Antibody mutants against a Bacillaceae DUF3219 protein

The antibody covers one face of a helix and a neighboring strand on its target, a DUF3219 domain-containing protein from Bacillaceae. Every structure and binding effect described here is computed rather than measured.

Target: MKQNLFINDFKIEAEQIMHQFVEKDGRKVNKLTIDFIVSHEDYHDVTTLLYKNNFDVKVPDSNLSFQAKISNYATSITNLYEENSKGTFHLELQEM

Starting antibody Fv: VH: QVQLVESGGGVVKPGGSLRVSCVVSGFTVSDYDMHWVRQAPGKGLEWVSSILSGGGTINYAESVKGRFTISRDNAKNSLYLQMNSLRAEDTAVYYCARGPDPDGSILDFDPWGQGTLVTVSS VL: QAVVTQPPSVSGAPGQRVIISCTGSGSNVGGPMDVHWYQQLPGTAPKLLIYGNNKRPSGVPDRFSGSKSGTSASLAITGLQAEDEADYYCQSFDFILNFVFGGGTKLTVL

In silico complex, binder last:
């Protein structure tokens, strides 16, 4: 079941969203772990978004809203410029 | 005639501060991602900091975070790097470089300035 | 531990072909962003040589070419000339570390 989040008002339909709290410098901060699929058609917009690495993150179904940066990521396919290709992104966002 | 000209380099003692500047011409500084890249004598290139077009998102290399501040002044069409708590390992030629126009997806550096030398020495 | 690795030096005779490698990981060279190459002649600023993995800016001769496969990128120089003696850097992007340069390769023309 897909879930929605917004990164800088860009909508992402995630395959999975996991929320947790982690400790950073003595304080509790939000962390999201997100798995989503990126098609050839969306690839440019997603990579341009993620390059900025300073995000207003919103998860409406969980009433979450915070500023974050990427703390970890992985991708499955690097040839998303090819027609009909798709890639998976594993993205970890941590509150700043 | 796109040009980037750095200035403000010099000799400074460890723990000191220095501000380097980059005056650009042929384009508007706020329309492009702008970067500082440094090169220690006889060593390779190391990215230092970026200030992005549009909203002005700022990024730093871990080695300089908390000590260096990048900024721009649109009225003077200039980019700055304020360097505090300088260490011997900050000795380098500091280059300013222009990123791609607002697309951001290519993420190359073109063009580069000539560089300004910062020497941190007792 | 260099994030992106290049051989420290390569050499070739005039007219020959040399290849400079750039090896990273799935987080950078093997990731979604392109690899770029810079030439730095002695005493000068770096100059963009190849962008977008394999594209040449205006003024760069077609004897310079780039490619990328998996977690490696390559710069090939054919018809080697004395003026090609320089340092060469590949550059990638890592969403965690931001911009990463290879360690650089000194090309000597024999």
């Amino acid at each position: 079941m897909k879930q929605n989040l917004f990164i800088n008002d860009f909508k992402i339909e995630a395959e999975q969203i996991m929320h947790q709290f982690v400790e950073k410098d003595g304080r509790k901060v939000n962390k999201l772990t997100i798995d989503f699929i990126v098609s050839h058609e969306d690839y440019h917009d997603v990579t341009t978004l993620l390059y900025k690495n300073n995000f207003d993150v919103k998860v409406p179904d969980s009433n979450l809203s915070f500023q974050a940066k990427i703390s970890n990521y992985a991708t499955s396919i690097t040839n998303l410029y090819e027609e009909n290709s798709k890639g998976t992104f594993h993205l970890e966002l941590q509150e700043m | 005639q796109v040009q980037l000209v750095e200035s403000g380099g010099g000799v400074v003692k460890p723990g000191g501060s220095l501000r380097v500047s980059c005056v650009v011409s042929g384009f508007t500084v706020s329309d492009y991602d702008m970067h500082w890249v440094r090169q220690a004598p006889g060593k390779g290139l190391e990215w230092v900091s970026s200030i992005l077009s549009g909203g002005g998102t700022i990024n730093y290399a871990e080695s300089v975070k908390g000590r260096f501040t990048i900024s721009r002044d649109n009225a003077k069409n200039s980019l700055y790097l304020q360097m505090n708590s300088l260490r011997a390992e900050d000795t380098a030629v500091y280059y300013c470089a222009r990123g791609p126009d607002p697309d951001g997806s290519i993420l190359d550096f073109d063009p580069w300035g000539q560089g300004t030398l910062v020497t941190v020495s007792s | 531990q260099a994030v992106v690795t290049q051989p420290p030096s390569v050499s070739g005779a005039p007219g020959q072909r040399v290849i400079i490698s750039c090896t990273g990981s799935g987080s950078n060279v093997g990731g979604p962003m392109d690899v770029h190459w810079y030439q730095q002649l002695p005493g000068t600023a770096p100059k963009l040589l190849i962008y977008g993995n394999n594209k040449r800016p205006s003024g760069v001769p077609d004897r310079f070419s780039g490619s990328k496969s998996g977690t490696s990128a390559s710069l090939a120089i054919t018809g080697l000339q004395a003026e090609d003696e320089a340092d060469y850097y590949c550059q990638s992007f890592d969403f965690i570390l931001n911009f990463v340069f290879g360690g650089g390769t000194k090309l000597t023309v024999l």

Numbering is sequential along each chain. Antibody residues are marked heavy or light. At the start, both chains gather around Y51 of the target helix, while light CDR-L3 also reaches the target strand from I70 to Y73. Each mutant is made from the current lead, initially this design, and compared with it.

Problem. Classify the effect of F to K at light position 95, in CDR-L3: enhancing, neutral or detrimental?

Solution. Detrimental, by prediction, so the lead stays. Light F95 lies against target L50, Y51, I70 and Y73, whereas the mutant cannot be placed reliably. A charged lysine probably suits this hydrophobic patch poorly.

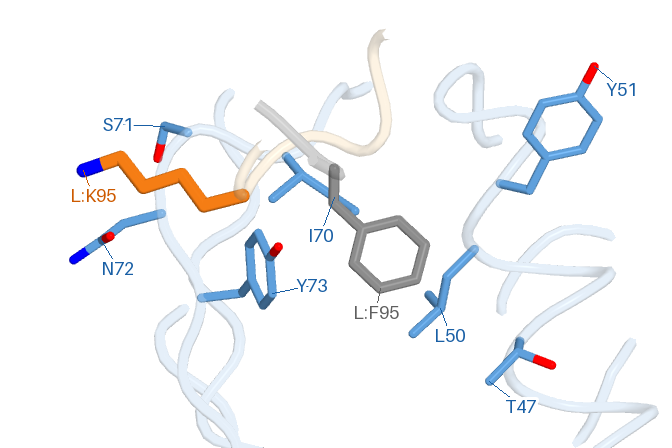
Light F95K overlaid on the earlier pose near target L50, Y51, I70 and Y73, with the old side chain gray, the new one orange and target residues blue. Here and below, any dashes link polar atoms that lie close in one sampled model; the discussion ignores those that don't recur across predictions.

Problem. Do S to R at heavy position 105 (CDR-H3) and L to I at light position 97 (CDR-L3) together gain affinity?

Solution. Yes, predicted affinity improves, and this becomes the current lead. Heavy S105 hydrogen-bonds to target H44, which the arginine only grazes. Neither residue at light 97 holds a steady contact. The contacts do not explain the gain, and neither mutation can be credited alone.

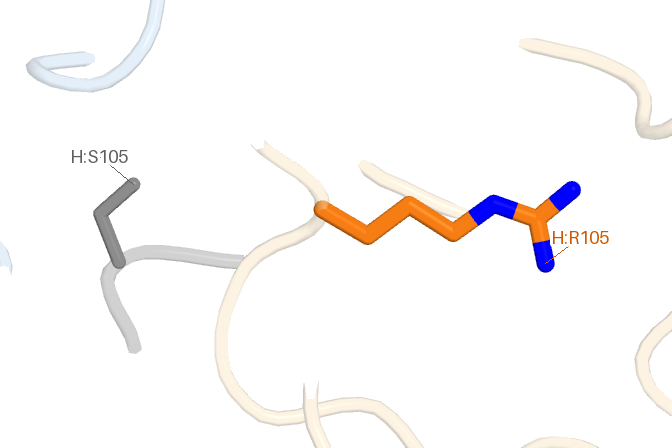
Heavy S105R, with no target residue close enough to draw.

Problem. What is the binding verdict on T to I at heavy position 57, in CDR-H2?

Solution. Indifferent: no real change is predicted, and the threonine stays. It only brushes target K52, while isoleucine rests against K52 and N54. Extra hydrophobic contact with these polar residues apparently buys little.

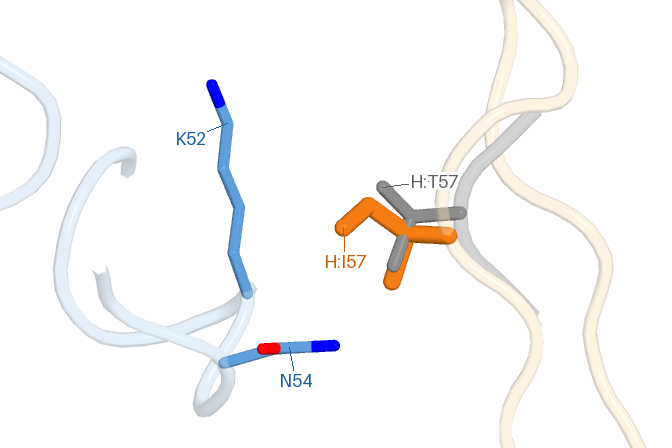
Heavy T57I beside target K52 and N54.

Problem. Which way does affinity move with I to R at light position 96, in CDR-L3?

Solution. Nowhere, as modelled, so the lead is unchanged. The isoleucine's faint contacts with target N53, I70, S71 and Y73 vanish, and the pose shifts. Light F95 loses a backbone hydrogen bond, but heavy R105 gains a salt bridge to target D45 and light D34 a hydrogen bond to target H44. These changes may cancel.

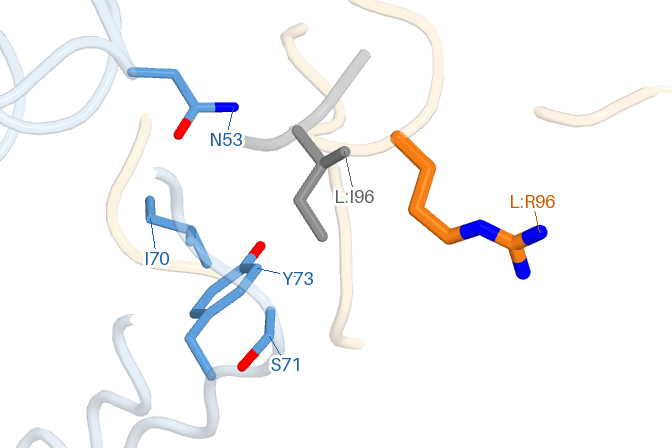
Light I96R near target N53, I70, S71 and Y73.

Problem. Claim: R to V at heavy position 105, in CDR-H3, gives a better binder. Agree or disagree?

Solution. Disagree; predicted binding is about equal, and the arginine stays. Valine sits more fully against target H44, to no benefit. In this lead, the position does not seem to need a positive charge.

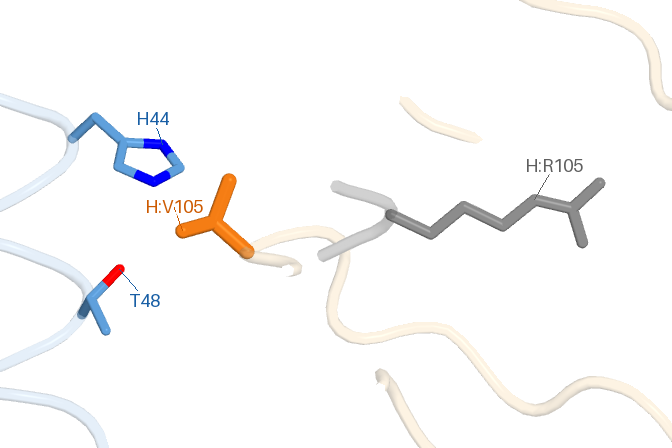
Heavy R105V near target H44 and T48.

Problem. Would ordering G to R at heavy position 104, in CDR-H3, give me a better binder?

Solution. Yes, a far better one by prediction, and it becomes the current lead. The glycine skims target H44, and the arginine makes no steady contact. Elsewhere, heavy R105 pairs with target D45, light D34 hydrogen-bonds to target H44 and light P32 meets target T47. Replacing a flexible glycine may settle the loop, but the same contacts appeared with light I96R without a gain, so they cannot be the whole explanation.

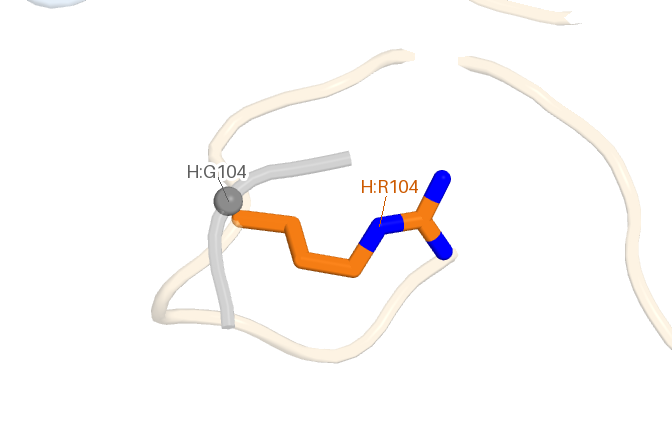
Heavy G104R, with no target residue within drawing range.

Problem. Is F to V at light position 95, in CDR-L3, enhancing, neutral or detrimental?

Solution. Strongly detrimental in the prediction, so phenylalanine stays. Its ring spans target T47, L50, Y51, I70 and Y73, while valine reaches only L50 and Y73. Light S27 and light D94 also lose hydrogen bonds to target Y73. Hydrophobicity alone seems insufficient without the ring's size and shape.

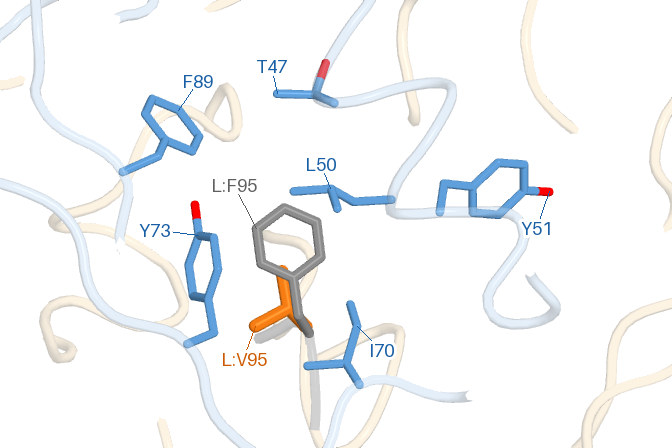
Light F95V among target T47, L50, Y51, I70 and Y73.

Problem. Is M to Y at light position 33, in CDR-L1, a gain-of-affinity mutation?

Solution. No, computed affinity falls sharply, and the mutant is dropped. Methionine leans on target T47; tyrosine contacts T47 and Y51 and hydrogen-bonds to their backbone. However, light D94 loses its hold on target Y73, and light F95 leaves target Y51. The bulky ring may displace more valuable contacts than it adds.

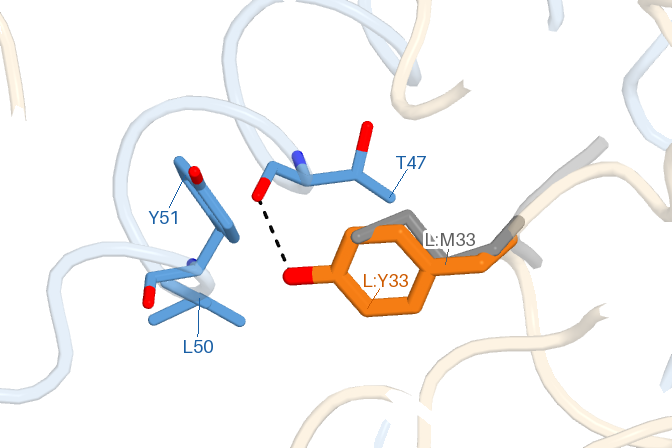
Light M33Y beside target T47, L50 and Y51.

Problem. What is the verdict on I to T at light position 96, in CDR-L3?

Solution. Unfavorable: weaker predicted binding, so the lead holds. Isoleucine now lies along target I70, S71 and Y73. Threonine keeps only Y73, and light D94 loses its hydrogen bond there. Lost packing is a plausible cause, although arginine was tolerated in an earlier lead, where this residue's contacts were faint.

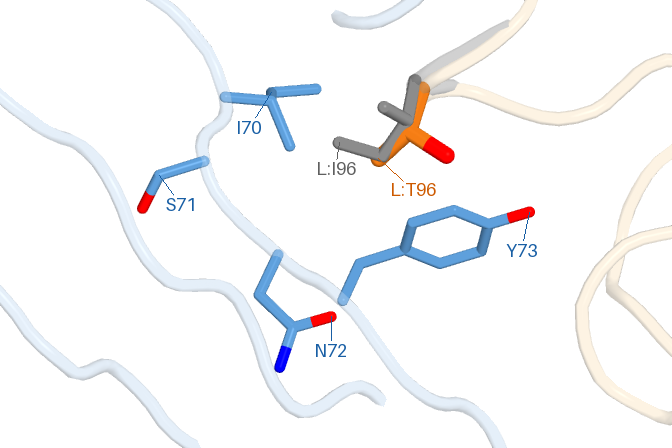
Light I96T along target I70 to Y73.

Problem. Where does affinity go with P to G at light position 32 plus M to N at light position 33, both in CDR-L1?

Solution. Downward, by computation, and neither is kept. Proline nestles against target T47, T75 and F89, which glycine scarcely reaches. Asparagine preserves methionine's contact with target T47, but the hydrogen bond from light D94 to target Y73 disappears. Poorer filling or a looser loop could be responsible; the two mutations cannot be separated.

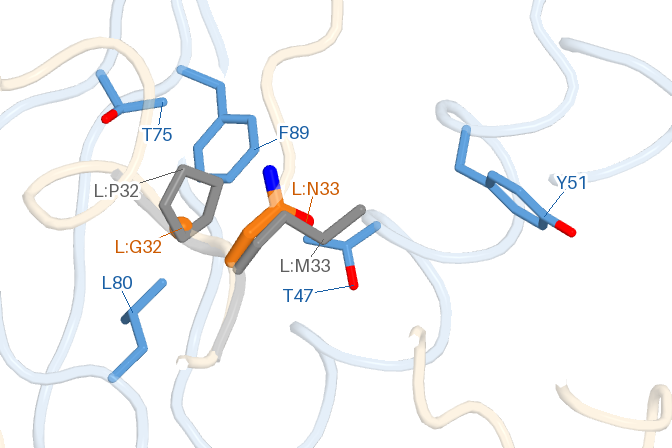
Light P32G and M33N near target T47, Y51, T75, L80 and F89.

Problem. Claim: D to L at light position 94, in CDR-L3, improves on the current lead. Agree or disagree?

Solution. Disagree; it is predicted to bind far worse and is discarded. The aspartate touches and hydrogen-bonds to target Y73, and the mutant yields no dependable pose. Leucine is similar in size but its side chain cannot accept a hydrogen bond, suggesting that this polar link matters.

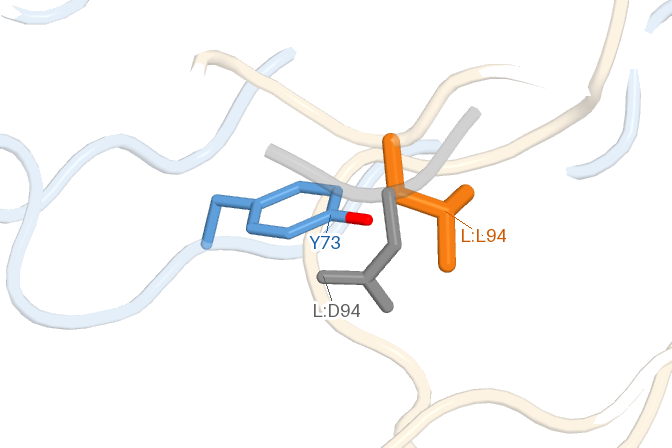
Light D94L overlaid on the earlier pose beside target Y73.

Problem. Would ordering P to I at light position 32, in CDR-L1, get me a better binder?

Solution. Yes, a better one as modelled, and it becomes the current lead. Isoleucine keeps proline's contacts with target T47, T75 and F89 and adds Y43, V46 and L80. Its larger, branched side chain probably fills this mostly hydrophobic pocket more completely.

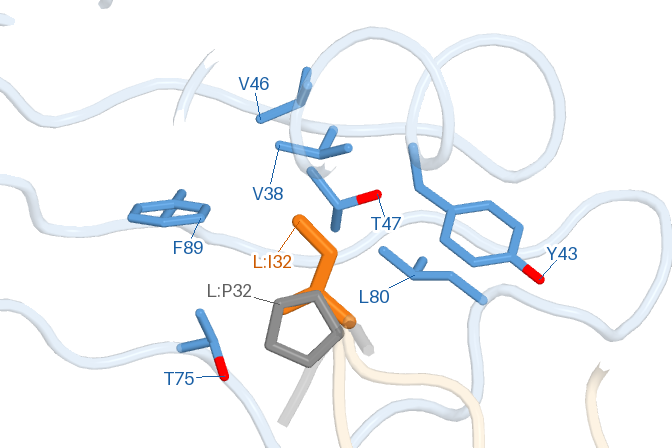
Light P32I among target Y43, V46, T47, T75, L80 and F89.

Problem. Classify D to Y at light position 94, in CDR-L3: enhancing, neutral or detrimental?

Solution. Detrimental, as computed, so aspartate stays. Tyrosine still lies against target Y73 but loses the hydrogen bond. As with leucine, nonpolar surface seems a poor substitute for the carboxylate.

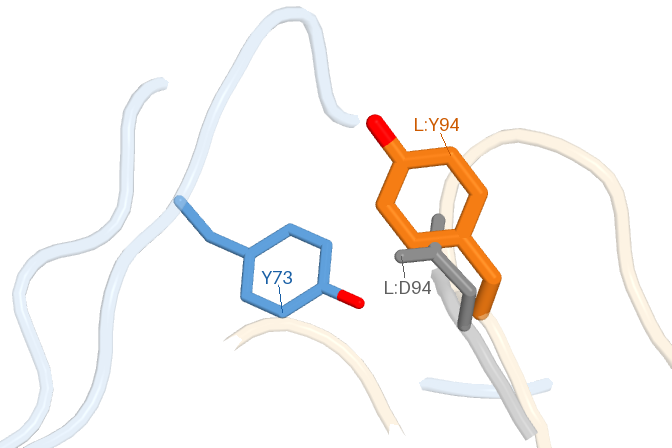
Light D94Y beside target Y73.

Problem. Do D to S at light position 34 (CDR-L1) and D to T at light position 94 (CDR-L3) raise affinity?

Solution. No, predicted affinity drops steeply, and both aspartates stay. Light D34 hydrogen-bonds to target Y43 and H44; in a shifted pose, serine bonds to the backbone of target T78 instead. Threonine hardly meets target Y73, and heavy R105 loses its salt bridge. Both aspartates may help position the antibody, but their shares of the loss are unknown.

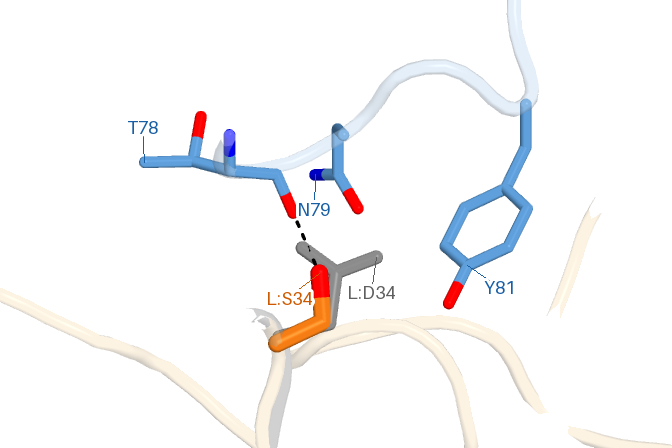
Light D34S near target T78, N79 and Y81.

Problem. What is the binding verdict on S to E at light position 27, in CDR-L1?

Solution. Indifferent: predicted binding holds level, and the lead stays. Both residues touch target Y73. The mutant adds a backbone hydrogen bond there, while light F99 loses contact with target Y51. The new charge finds no evident partner.

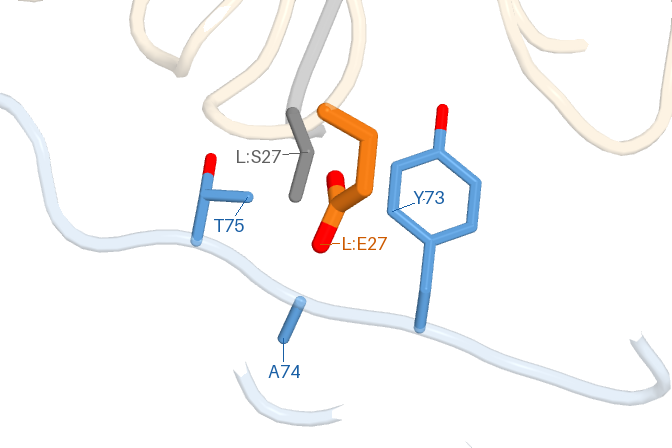
Light S27E beside target Y73, A74 and T75.

Problem. Which way does affinity move with N to T at light position 54 (CDR-L2) plus F to Y at light position 95 (CDR-L3)?

Solution. Far downward in the prediction, so neither is kept. Either residue at light 54 merely grazes target Y81. Tyrosine at light 95 holds target Y73 but loses phenylalanine's contacts with T47, L50, Y51, I70 and F89. A hydroxyl that fits poorly in this hydrophobic patch is the likelier cause, though it is not tested alone.

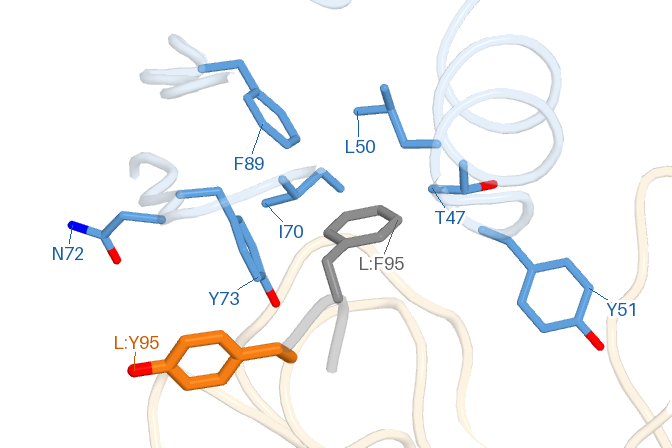
Light F95Y among target T47, L50, Y51, I70, Y73 and F89.

The best design overall carries heavy G104R and S105R with light P32I and L97I. It is predicted to bind far better than the start, with moderate confidence in its modelled interface.

Final design: VH: QVQLVESGGGVVKPGGSLRVSCVVSGFTVSDYDMHWVRQAPGKGLEWVSSILSGGGTINYAESVKGRFTISRDNAKNSLYLQMNSLRAEDTAVYYCARGPDPDRRILDFDPWGQGTLVTVSS VL: QAVVTQPPSVSGAPGQRVIISCTGSGSNVGGIMDVHWYQQLPGTAPKLLIYGNNKRPSGVPDRFSGSKSGTSASLAITGLQAEDEADYYCQSFDFIINFVFGGGTKLTVL

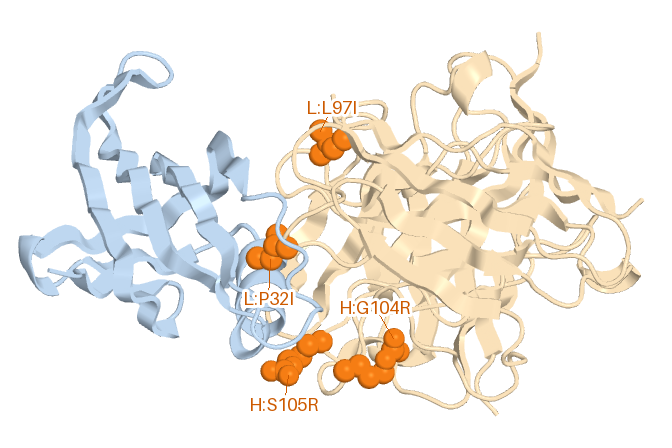
The final complex, with the target pale blue, the antibody pale orange and side chains that differ from the start as orange spheres.

The predictions favor hydrophobic side chains that fit closely between the target's helix and strand: phenylalanine at light 95 against target L50, Y51, I70 and Y73, isoleucine at light 32 in the pocket around target V46, L80 and F89, and isoleucine over threonine at light 96. Around them, they favor aspartate at light 94 for target Y73 and, less certainly, at light 34 for target Y43 and H44. Target Y51 remains surrounded by heavy D33, L52 and L107 and light F93 and F99, none of them varied. Arginine at heavy 104 is favored, apparently indirectly, with heavy R105 pairing with target D45.

The predictions argue against shrinking light 95 or making it polar, putting a bulky ring at light 33, and giving up the hydrogen bond from light 94. Added contacts at heavy 57 and light 27 bring no predicted gain.